# A helical minibinder against a YceI-like protein

The surface in question is a helical stretch and its neighbouring loops on a lipid/polyisoprenoid-binding YceI-like domain-containing protein from Flavobacteriales. It combines a run of acidic side chains with nonpolar and aromatic ones, and a 66-residue binder lays two helices across it.

Target: MMTPKLLFLLAIGSAAFCRAEAQQFMTREGQVHFFSSTPLEDIEADNGQMSAILDEATGGFAFQVQMRAFHFPKALMEEHFNESYVESDAFPKATFRGTLEAWDPSMEGQGPVAVVAQGEFDFHGVKTARSIPGEIVRKDGKWVLDARFDIALKDHNIQVPAVVRDNIAATIAVDVHAELAPR

Starting binder: PMSGEERRRAAEKEANLRVLRPAQRLYNRLLREAKASGADPELIALYQKIKDGLMLAMTAVYEYFE

Computed backbone of the complex, before any changes:
């Protein structure tokens, strides 16, 4: 006669190996704006080609930005950015991989809720651990997220040269807006 | 559509950039690698000076052709 404990352990073991199928939410048109303010001038750039993915079941989150997709109003600044600041040929992407803390997918029908993405940010070949605060809301069948954070360029081995007039600040402000649709 | 003069100016600009960009990438890489390996401070200073000169040359090309 088999013991009830043995049958219970087998059932628990089977359930432990079953994964719920997670609904993935993604975009390839996430909007990234950066702002650089110096005593001499303000510099802004836009990128409308951020890829992002959210695993709704776990809060797993990642994004990727192609550095050459940043548009600067001044072509010379865009040249310096790609060739000498971020070295887009050698380091074509900035990436983040992590999870949303306090993630609750049942918050549907609520207004924007504060979240923090905790993970690894890889930029200019330097990986740093980062906590990125933001807000997320369910709207029109999408997860809509907004985040603001700063990047200290020195932390990523980027030195701002004094020899050129069209520089960026040593710390840049980044705004992200993404509307992630079900896949 | 571009005029013939605009096309010629764009081609001249690109000819200069075709020379300068590989040099920029080379010395940006050499400077980065020298810093990462803890190379002789005088070699790091040399590579920094060359990088700065190439950035100024790129600036001059943009200022002339734009």
């Amino acid at each position: 006669m088999m013991t009830p404990k043995l049958l219970f352990l087998l059932a628990i073991g089977s359930a432990a190996f079953c994964r719920a199928e997670a609904q993935q939410f993604m975009t390839r048109e996430g909007q990234v704006h950066f702002f650089s303010s110096t005593p001499l001038e303000d510099i802004e750039a836009d990128n409308g080609q951020m890829s992002a993915i959210l695993d709704e079941a776990t809060g797993g989150f990642a994004f990727q930005v192609q550095m050459r997709a940043f548009h600067f109003p001044k072509a010379l600044m865009e040249e310096h950015f790609n060739e000498s600041y971020v070295e887009s040929d050698a380091f074509p992407k900035a990436t983040f991989r992590g999870t949303l803390e306090a993630w609750d997918p049942s918050m549907e029908g609520q207004g924007p809720v504060a979240v923090v993405a905790q993970g690894e940010f890889d930029f200019h070949g330097v990986k740093t651990a980062r906590s990125i605060p933001g807000e997320i809301v369910r709207k029109d069948g999408k997860w809509v997220l907004d985040a603001r954070f700063d990047i200290a360029l020195k932390d990523h081995n980027i030195q701002v040269p004094a020899v050129v007039r069209d520089n960026i600040a040593a710390t840049i402000a980044v705004d992200v807006h993404a509307e992630l649709a079900p896949r | 559509p571009m005029s013939g003069e605009e096309r010629r100016r764009a081609a001249e600009k690109e000819a200069n950039l075709r020379v300068l960009r590989p040099a920029q990438r080379l010395y940006n890489r050499l400077l980065r690698e020298a810093k990462a390996s803890g190379a002789d401070p005088e070699l790091i200073a040399l590579y920094q000076k060359i990088k700065d000169g190439l950035m100024l040359a790129m600036t001059a090309v943009y200022e002339y052709f734009e």

The binder's first helix faces target E79, E83, E87 and D89. Its second runs from target A75 and L76, past H80, S84 and Y85, to the loop around P161. All structures and effects on binding here are a model's predictions, not measurements. Each variant is built on, and compared with, the working design, meaning the best so far.

## R21→E + R32→G

In the modelled complex, this variant binds far less favorably than the working design. Binder R21 and R32 ordinarily form salt bridges with target E79 and E87. Glutamate puts like charges together, while glycine removes a side chain and tends to loosen a helix. No reliable pose emerges, and either mutation could be responsible.

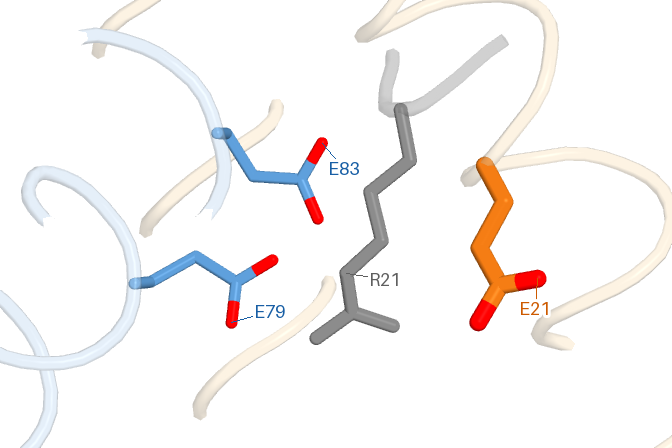
R21→E near target E79 and E83, with the old side chain gray, the new one orange and target residues blue. Only one of the repeated predictions is pictured each time, with dashes for its possible hydrogen bonds; some don't hold up in repeat predictions, and the text doesn't count them.

## D52→E + L56→T + Y62→G

With these mutations, binding should weaken sharply. Binder D52 and L56 rest on target V163, while Y62 covers target A75, L76 and E79 and hydrogen-bonds to that glutamate. The variant has no dependable placement. Losing the whole tyrosine ring is a plausible cause, though threonine also offers less nonpolar surface than leucine.

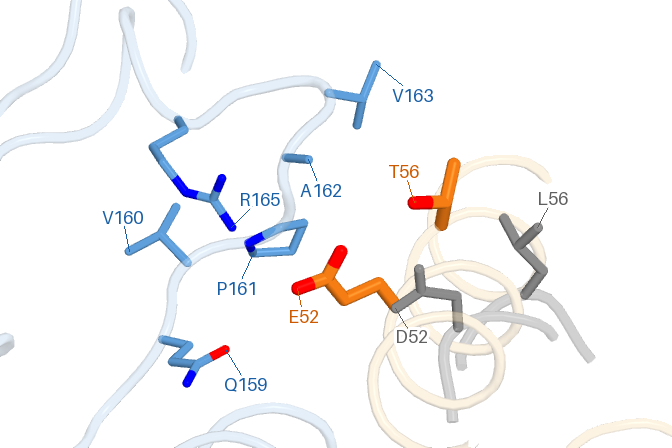
D52→E and L56→T beside target residues Q159 to V163 and R165.

## Q48→Y + M55→N

Here the predicted consequence is much worse binding. Binder Q48 has no persistent contact, but M55 nestles among target H80, S84, Y85, P161 and V164. Asparagine is short and polar, so it probably fills that space poorly. Without a trustworthy pose, this remains an inference.

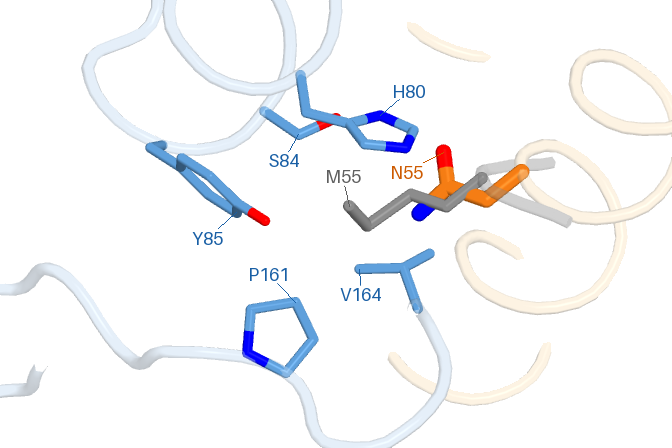
M55→N overlaid on the earlier pose, with target H80, S84, Y85, P161 and V164.

## R25→Y + N28→R + M58→N

For predicted binding, this combination is strongly detrimental. Binder R25 pairs with target E83, N28 hydrogen-bonds to target S84 and the E83 backbone, and M58 leans on target E79. The mutations remove a salt bridge, enlarge a compact polar residue and shorten a packing side chain all at once. The binder finds no convincing position.

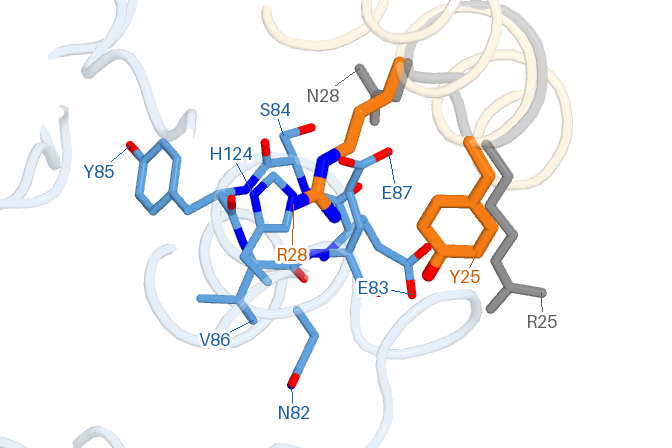
N28→R and R25→Y overlaid on the earlier pose, with target N82 to E87 and H124.

## R21→M + L56→Y

Computed binding strength seems far lower than for the working design. Methionine keeps much of binder R21's reach but cannot pair with target E79, and tyrosine brings a bulky ring to where binder L56 meets target V163. Lost charge or crowding could each explain why the pose becomes uncertain.

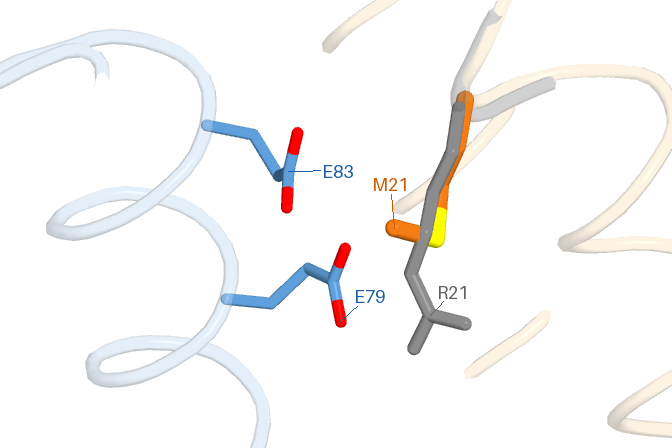
R21→M overlaid on the earlier pose, with target E79 and E83.

## N28→S + Y62→W

The predicted outcome, relative to the working design, is a loss. Binder S28 touches target E87 but lacks asparagine's hydrogen bonds to E83 and S84. Binder W62 still covers target A75, L76 and E79, without tyrosine's hydrogen bond.

Elsewhere, binder Q24 and M58 gain contact with target E83, while binder D52, T59 and E63 lose target V163, L76 and R165, respectively. A larger ring apparently fits, but the pair of mutations seems to loosen the second helix's hold.

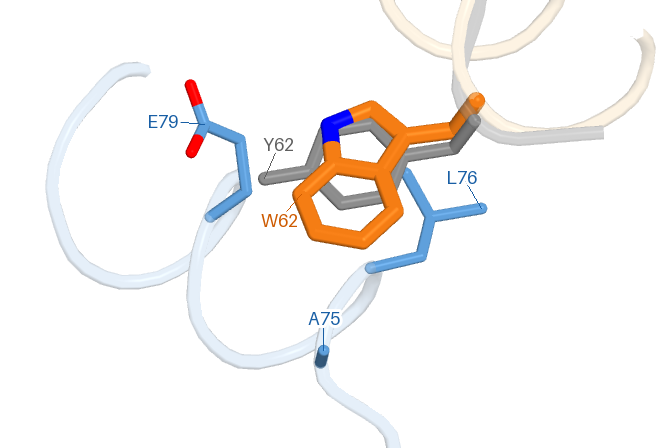
Y62→W with target A75, L76 and E79.

## K35→E + L56→A

When modelled with the target, this variant binds much less favorably. Binder K35 only grazes target Q159, and L56 touches target V163. Those modest contacts do not readily explain why no clear pose survives. Extra negative charge near an acidic surface may contribute, as may the smaller alanine.

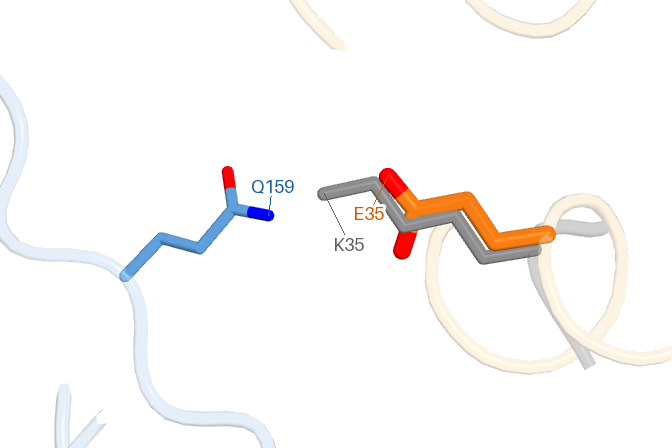
K35→E overlaid on the earlier pose, with target Q159.

## R21→N + R32→N

Applying this pair should weaken binding greatly. Binder R21 and R32 reach target E79 and E87 with their charged tips, and also lie against target E83 and F91. Asparagine has neither the charge nor the length, and the complex is left unresolved. Since no acid is introduced, losing the arginines seems costly even without added repulsion.

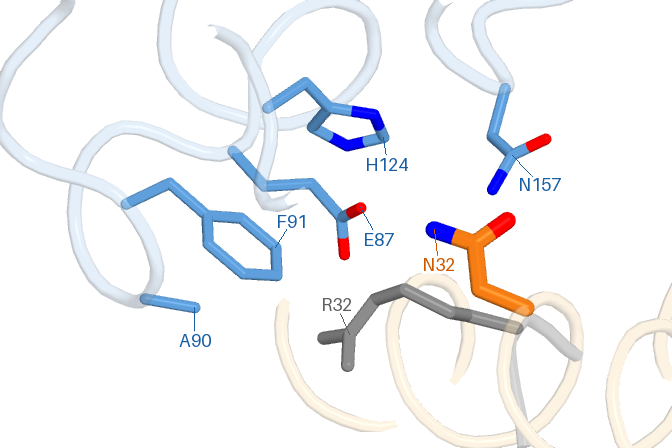
R32→N overlaid on the earlier pose, with target E87, A90, F91, H124 and N157.

## M55→E + Y62→R + E66→R

The calculated effect is that binding worsens drastically. Glutamate at binder 55 would put a charge in the largely nonpolar recess by target Y85 and P161. Arginine at binder 62 might suit target E79, but gives up the ring over A75 and L76. Binder E66 merely brushes target A75. No credible pose is available to separate these effects.

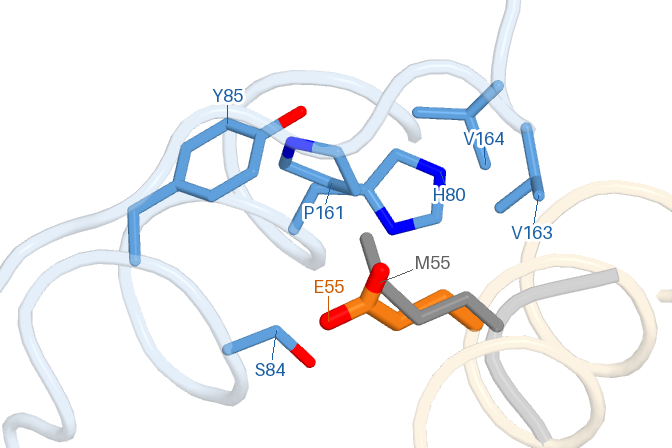
M55→E overlaid on the earlier pose, with target H80, S84, Y85, P161, V163 and V164.

## R21→E + R32→H + Y62→F

These mutations are predicted to be highly detrimental. Binder 21 again presents an acid to target E79, histidine is a shorter, mostly neutral partner for target E87, and phenylalanine lacks the hydroxyl that binder Y62 offers E79. The placement is unreliable, and with both arginines gone we learn little about the hydroxyl itself.

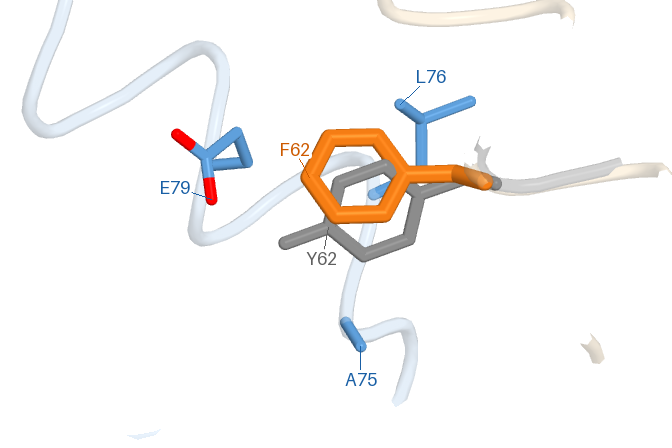
Y62→F overlaid on the earlier pose, with target A75, L76 and E79.

## E42→R + M58→K

Modelled binding strength seems higher than for the working design. Binder K58 packs against target E79 as methionine did, and adds a salt bridge to it. Lysine suits this spot, having a hydrocarbon stem and a positive tip. Binder N28 loses its hydrogen bond to target S84.

Binder 42 makes no lasting contact as either residue, although arginine may improve the overall charge match. The new salt bridge is the likelier explanation, but is not tested alone. Both mutations enter the working design.

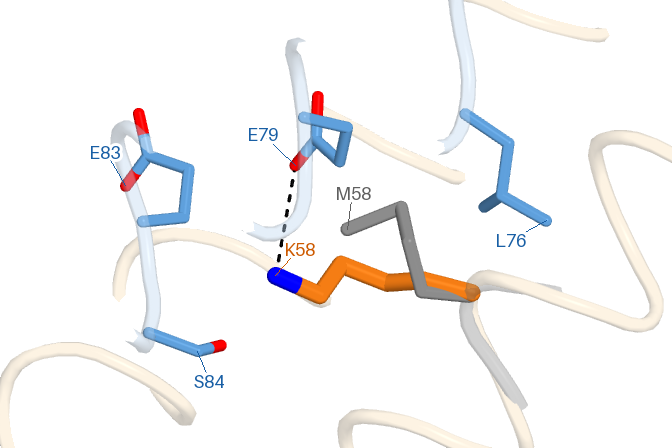
M58→K with target L76, E79, E83 and S84.

## N28→R + M55→Y

Against the updated working design, the computed outcome is a large loss. Binder Y55 keeps methionine's neighbours and adds a hydrogen bond to target Y85. Binder R28 trades a hydrogen bond to the target's E83 backbone for one to the S84 backbone, and forms a salt bridge with target E87.

Binder K58 also gains contact with target H80. However, binder R32 leaves target F91, and binder K51 loses its bond to the S84 backbone. The long arginine may be displacing its neighbours from their partners, so new contacts need not add up to a better interface.

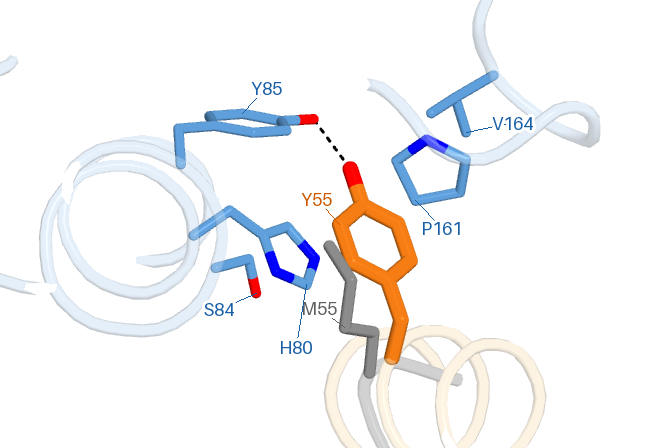
M55→Y with target H80, S84, Y85, P161 and V164.

## R25→K + K51→P + D52→A

In the calculated complex, this variant binds less favorably than the working design. Binder K25 keeps the salt bridge to target E83 and adds one to D89, still close to the positive R68. Binder P51 loses lysine's hydrogen bond to the target's S84 backbone, and binder A52 keeps target P161 but loses V163.

Binder Q24 and N28 also give up contacts with target S84 and E87. Proline within a helix is the natural suspect, since it interrupts backbone hydrogen bonding.

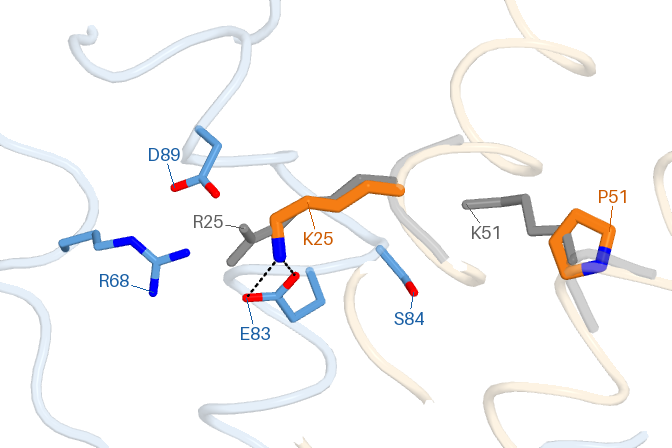
R25→K and K51→P with target R68, E83, S84 and D89.

## L56→V + K58→E + T59→A

With this set in place, binding should weaken severely. Binder K58's salt bridge partner, target E79, would now face another acid. Alanine removes the hydroxyl by which binder T59 bonds to target H80 and trims its contact with L76, while valine shortens the reach to target V163. No firm pose results.

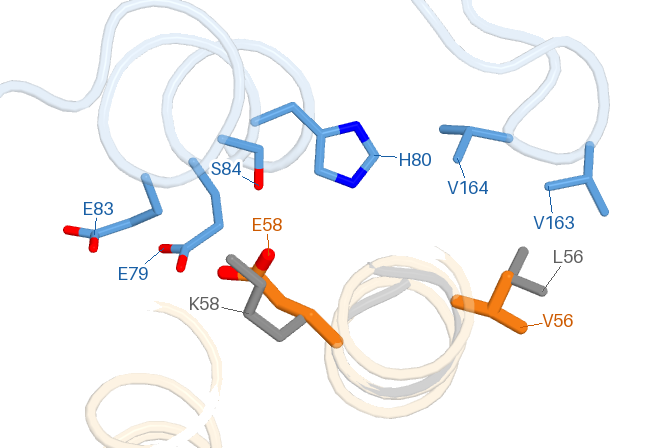
K58→E and L56→V overlaid on the earlier pose, with target E79, H80, E83, S84, V163 and V164.

## R32→K + K58→E + Y62→F

The prediction for these mutations is much poorer binding, with no settled pose. Lysine at binder 32 preserves the charge facing target E87. Target E79, though, loses both the salt bridge from binder K58 and the hydrogen bond from Y62. The charge reversal, shared with the preceding variant, is the most suggestive cause.

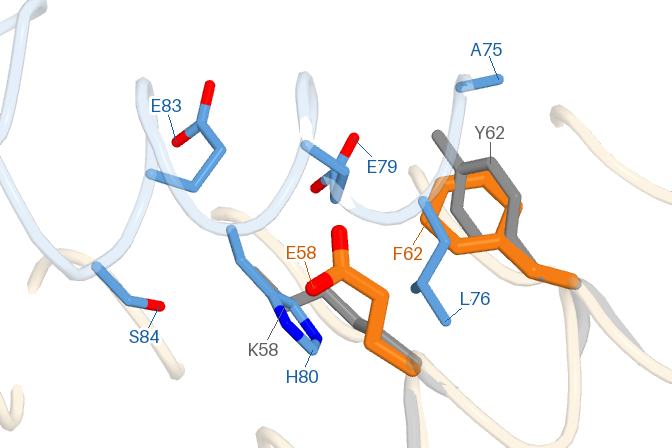
Y62→F and K58→E overlaid on the earlier pose, with target A75, L76, E79, H80, E83 and S84.

## M55→Q + L56→F + Y62→N

For binding as modelled, this trio is very damaging. Polar amides replace binder M55 and Y62, which pack around target Y85 and L76, respectively, and phenylalanine adds bulk beside target V163. The binder cannot be placed with assurance, plausibly because both main packing sites on the second helix suffer together.

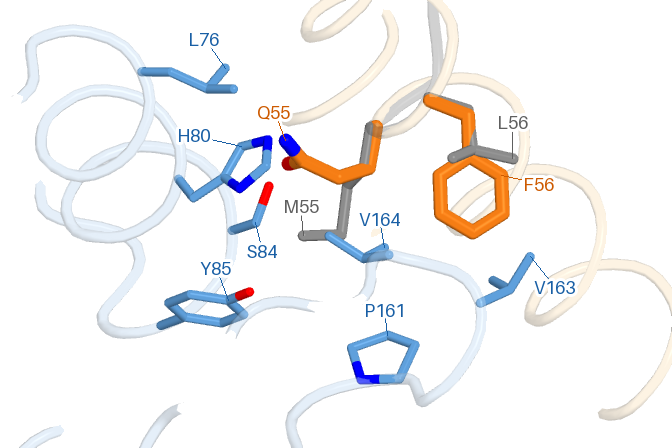
M55→Q and L56→F overlaid on the earlier pose, with target L76, H80, S84, Y85, P161, V163 and V164.

## A11→R + Y27→F + M55→Y

Predicted binding strength seems higher than for the working design. Binder Y55 lies against target H80, S84, Y85 and P161, giving up methionine's contact with V164 but hydrogen-bonding to Y85. Tyrosine offers a broad packing face with a polar edge, which suits these neighbours.

Binder 11 and 27 stay out of steady contact, though indirect effects are possible. Since Y55 also appears in the unfavorable variant with N28→R, that arginine now looks the likelier liability there. All three mutations are carried forward.

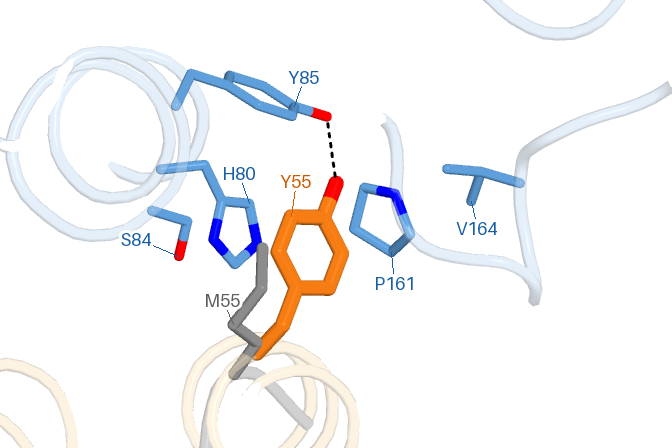
M55→Y with target H80, S84, Y85, P161 and V164.

## R21→F + D52→S + L56→E

Compared with the working design, the modelled outcome is a heavy loss. The binder adopts a different pose: its F21 lies against target E44, A45, D46 and P73, where R21 had engaged E79 and E83. Binder D52 and L56 only skimmed target P161 and V163; now S52 skims target Q31 and H177, and E56 has no stable partner. Losing the arginine's salt bridge may be what releases the original pose.

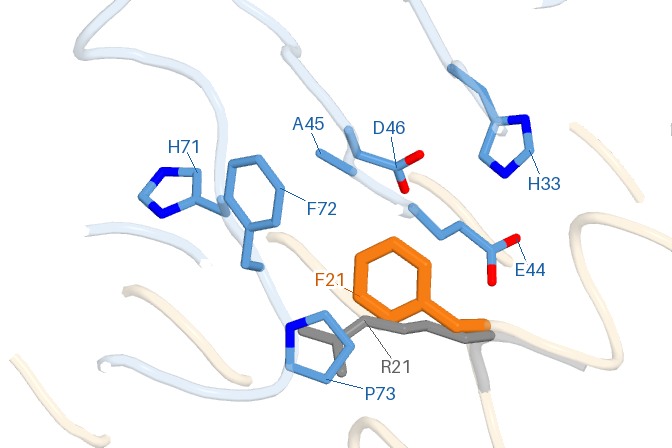
R21→F with target H33, E44, A45, D46, H71, F72 and P73, with the old binder overlaid on the new pose.

## What the target wants from a binder

The best design carries A11→R + Y27→F + E42→R + M55→Y + M58→K. It is predicted to bind far better than the starting design, with a confidently modelled interface.

Final binder: PMSGEERRRAREKEANLRVLRPAQRLFNRLLREAKASGADPRLIALYQKIKDGLYLAKTAVYEYFE

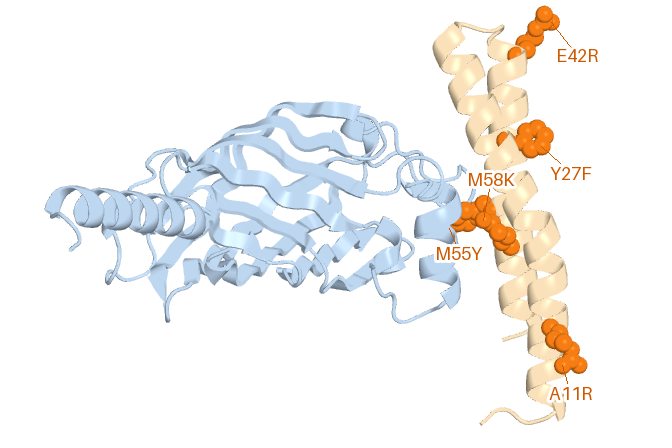
The final complex, with the target pale blue, the binder pale orange and side chains that differ from the start as orange spheres.

The predictions favor long, positive side chains along the target's acidic stretch. Binder R21 and K58 pair with target E79, R25 with target E83, and R32 and K51 with target E87. Between them, neutral amides fit: binder Q24 hydrogen-bonds to target S84, and N28 to the target's E83 backbone.

On the second helix, they favor substantial side chains that both pack and hydrogen-bond. Binder Y55 sits against target H80, S84, Y85 and P161, T59 meets target L76 and H80, and Y62 covers target A75, L76 and E79.

They argue against acids at binder 21 or 58, small or charged replacements at 55 or 62, arginine at 28, and proline within the helix. Leucine is also the cautious choice at binder 56, since every variant changing it fares much worse despite its slight contact. All these mutations come in combinations, so the overall pattern is firmer than the verdict on any single residue.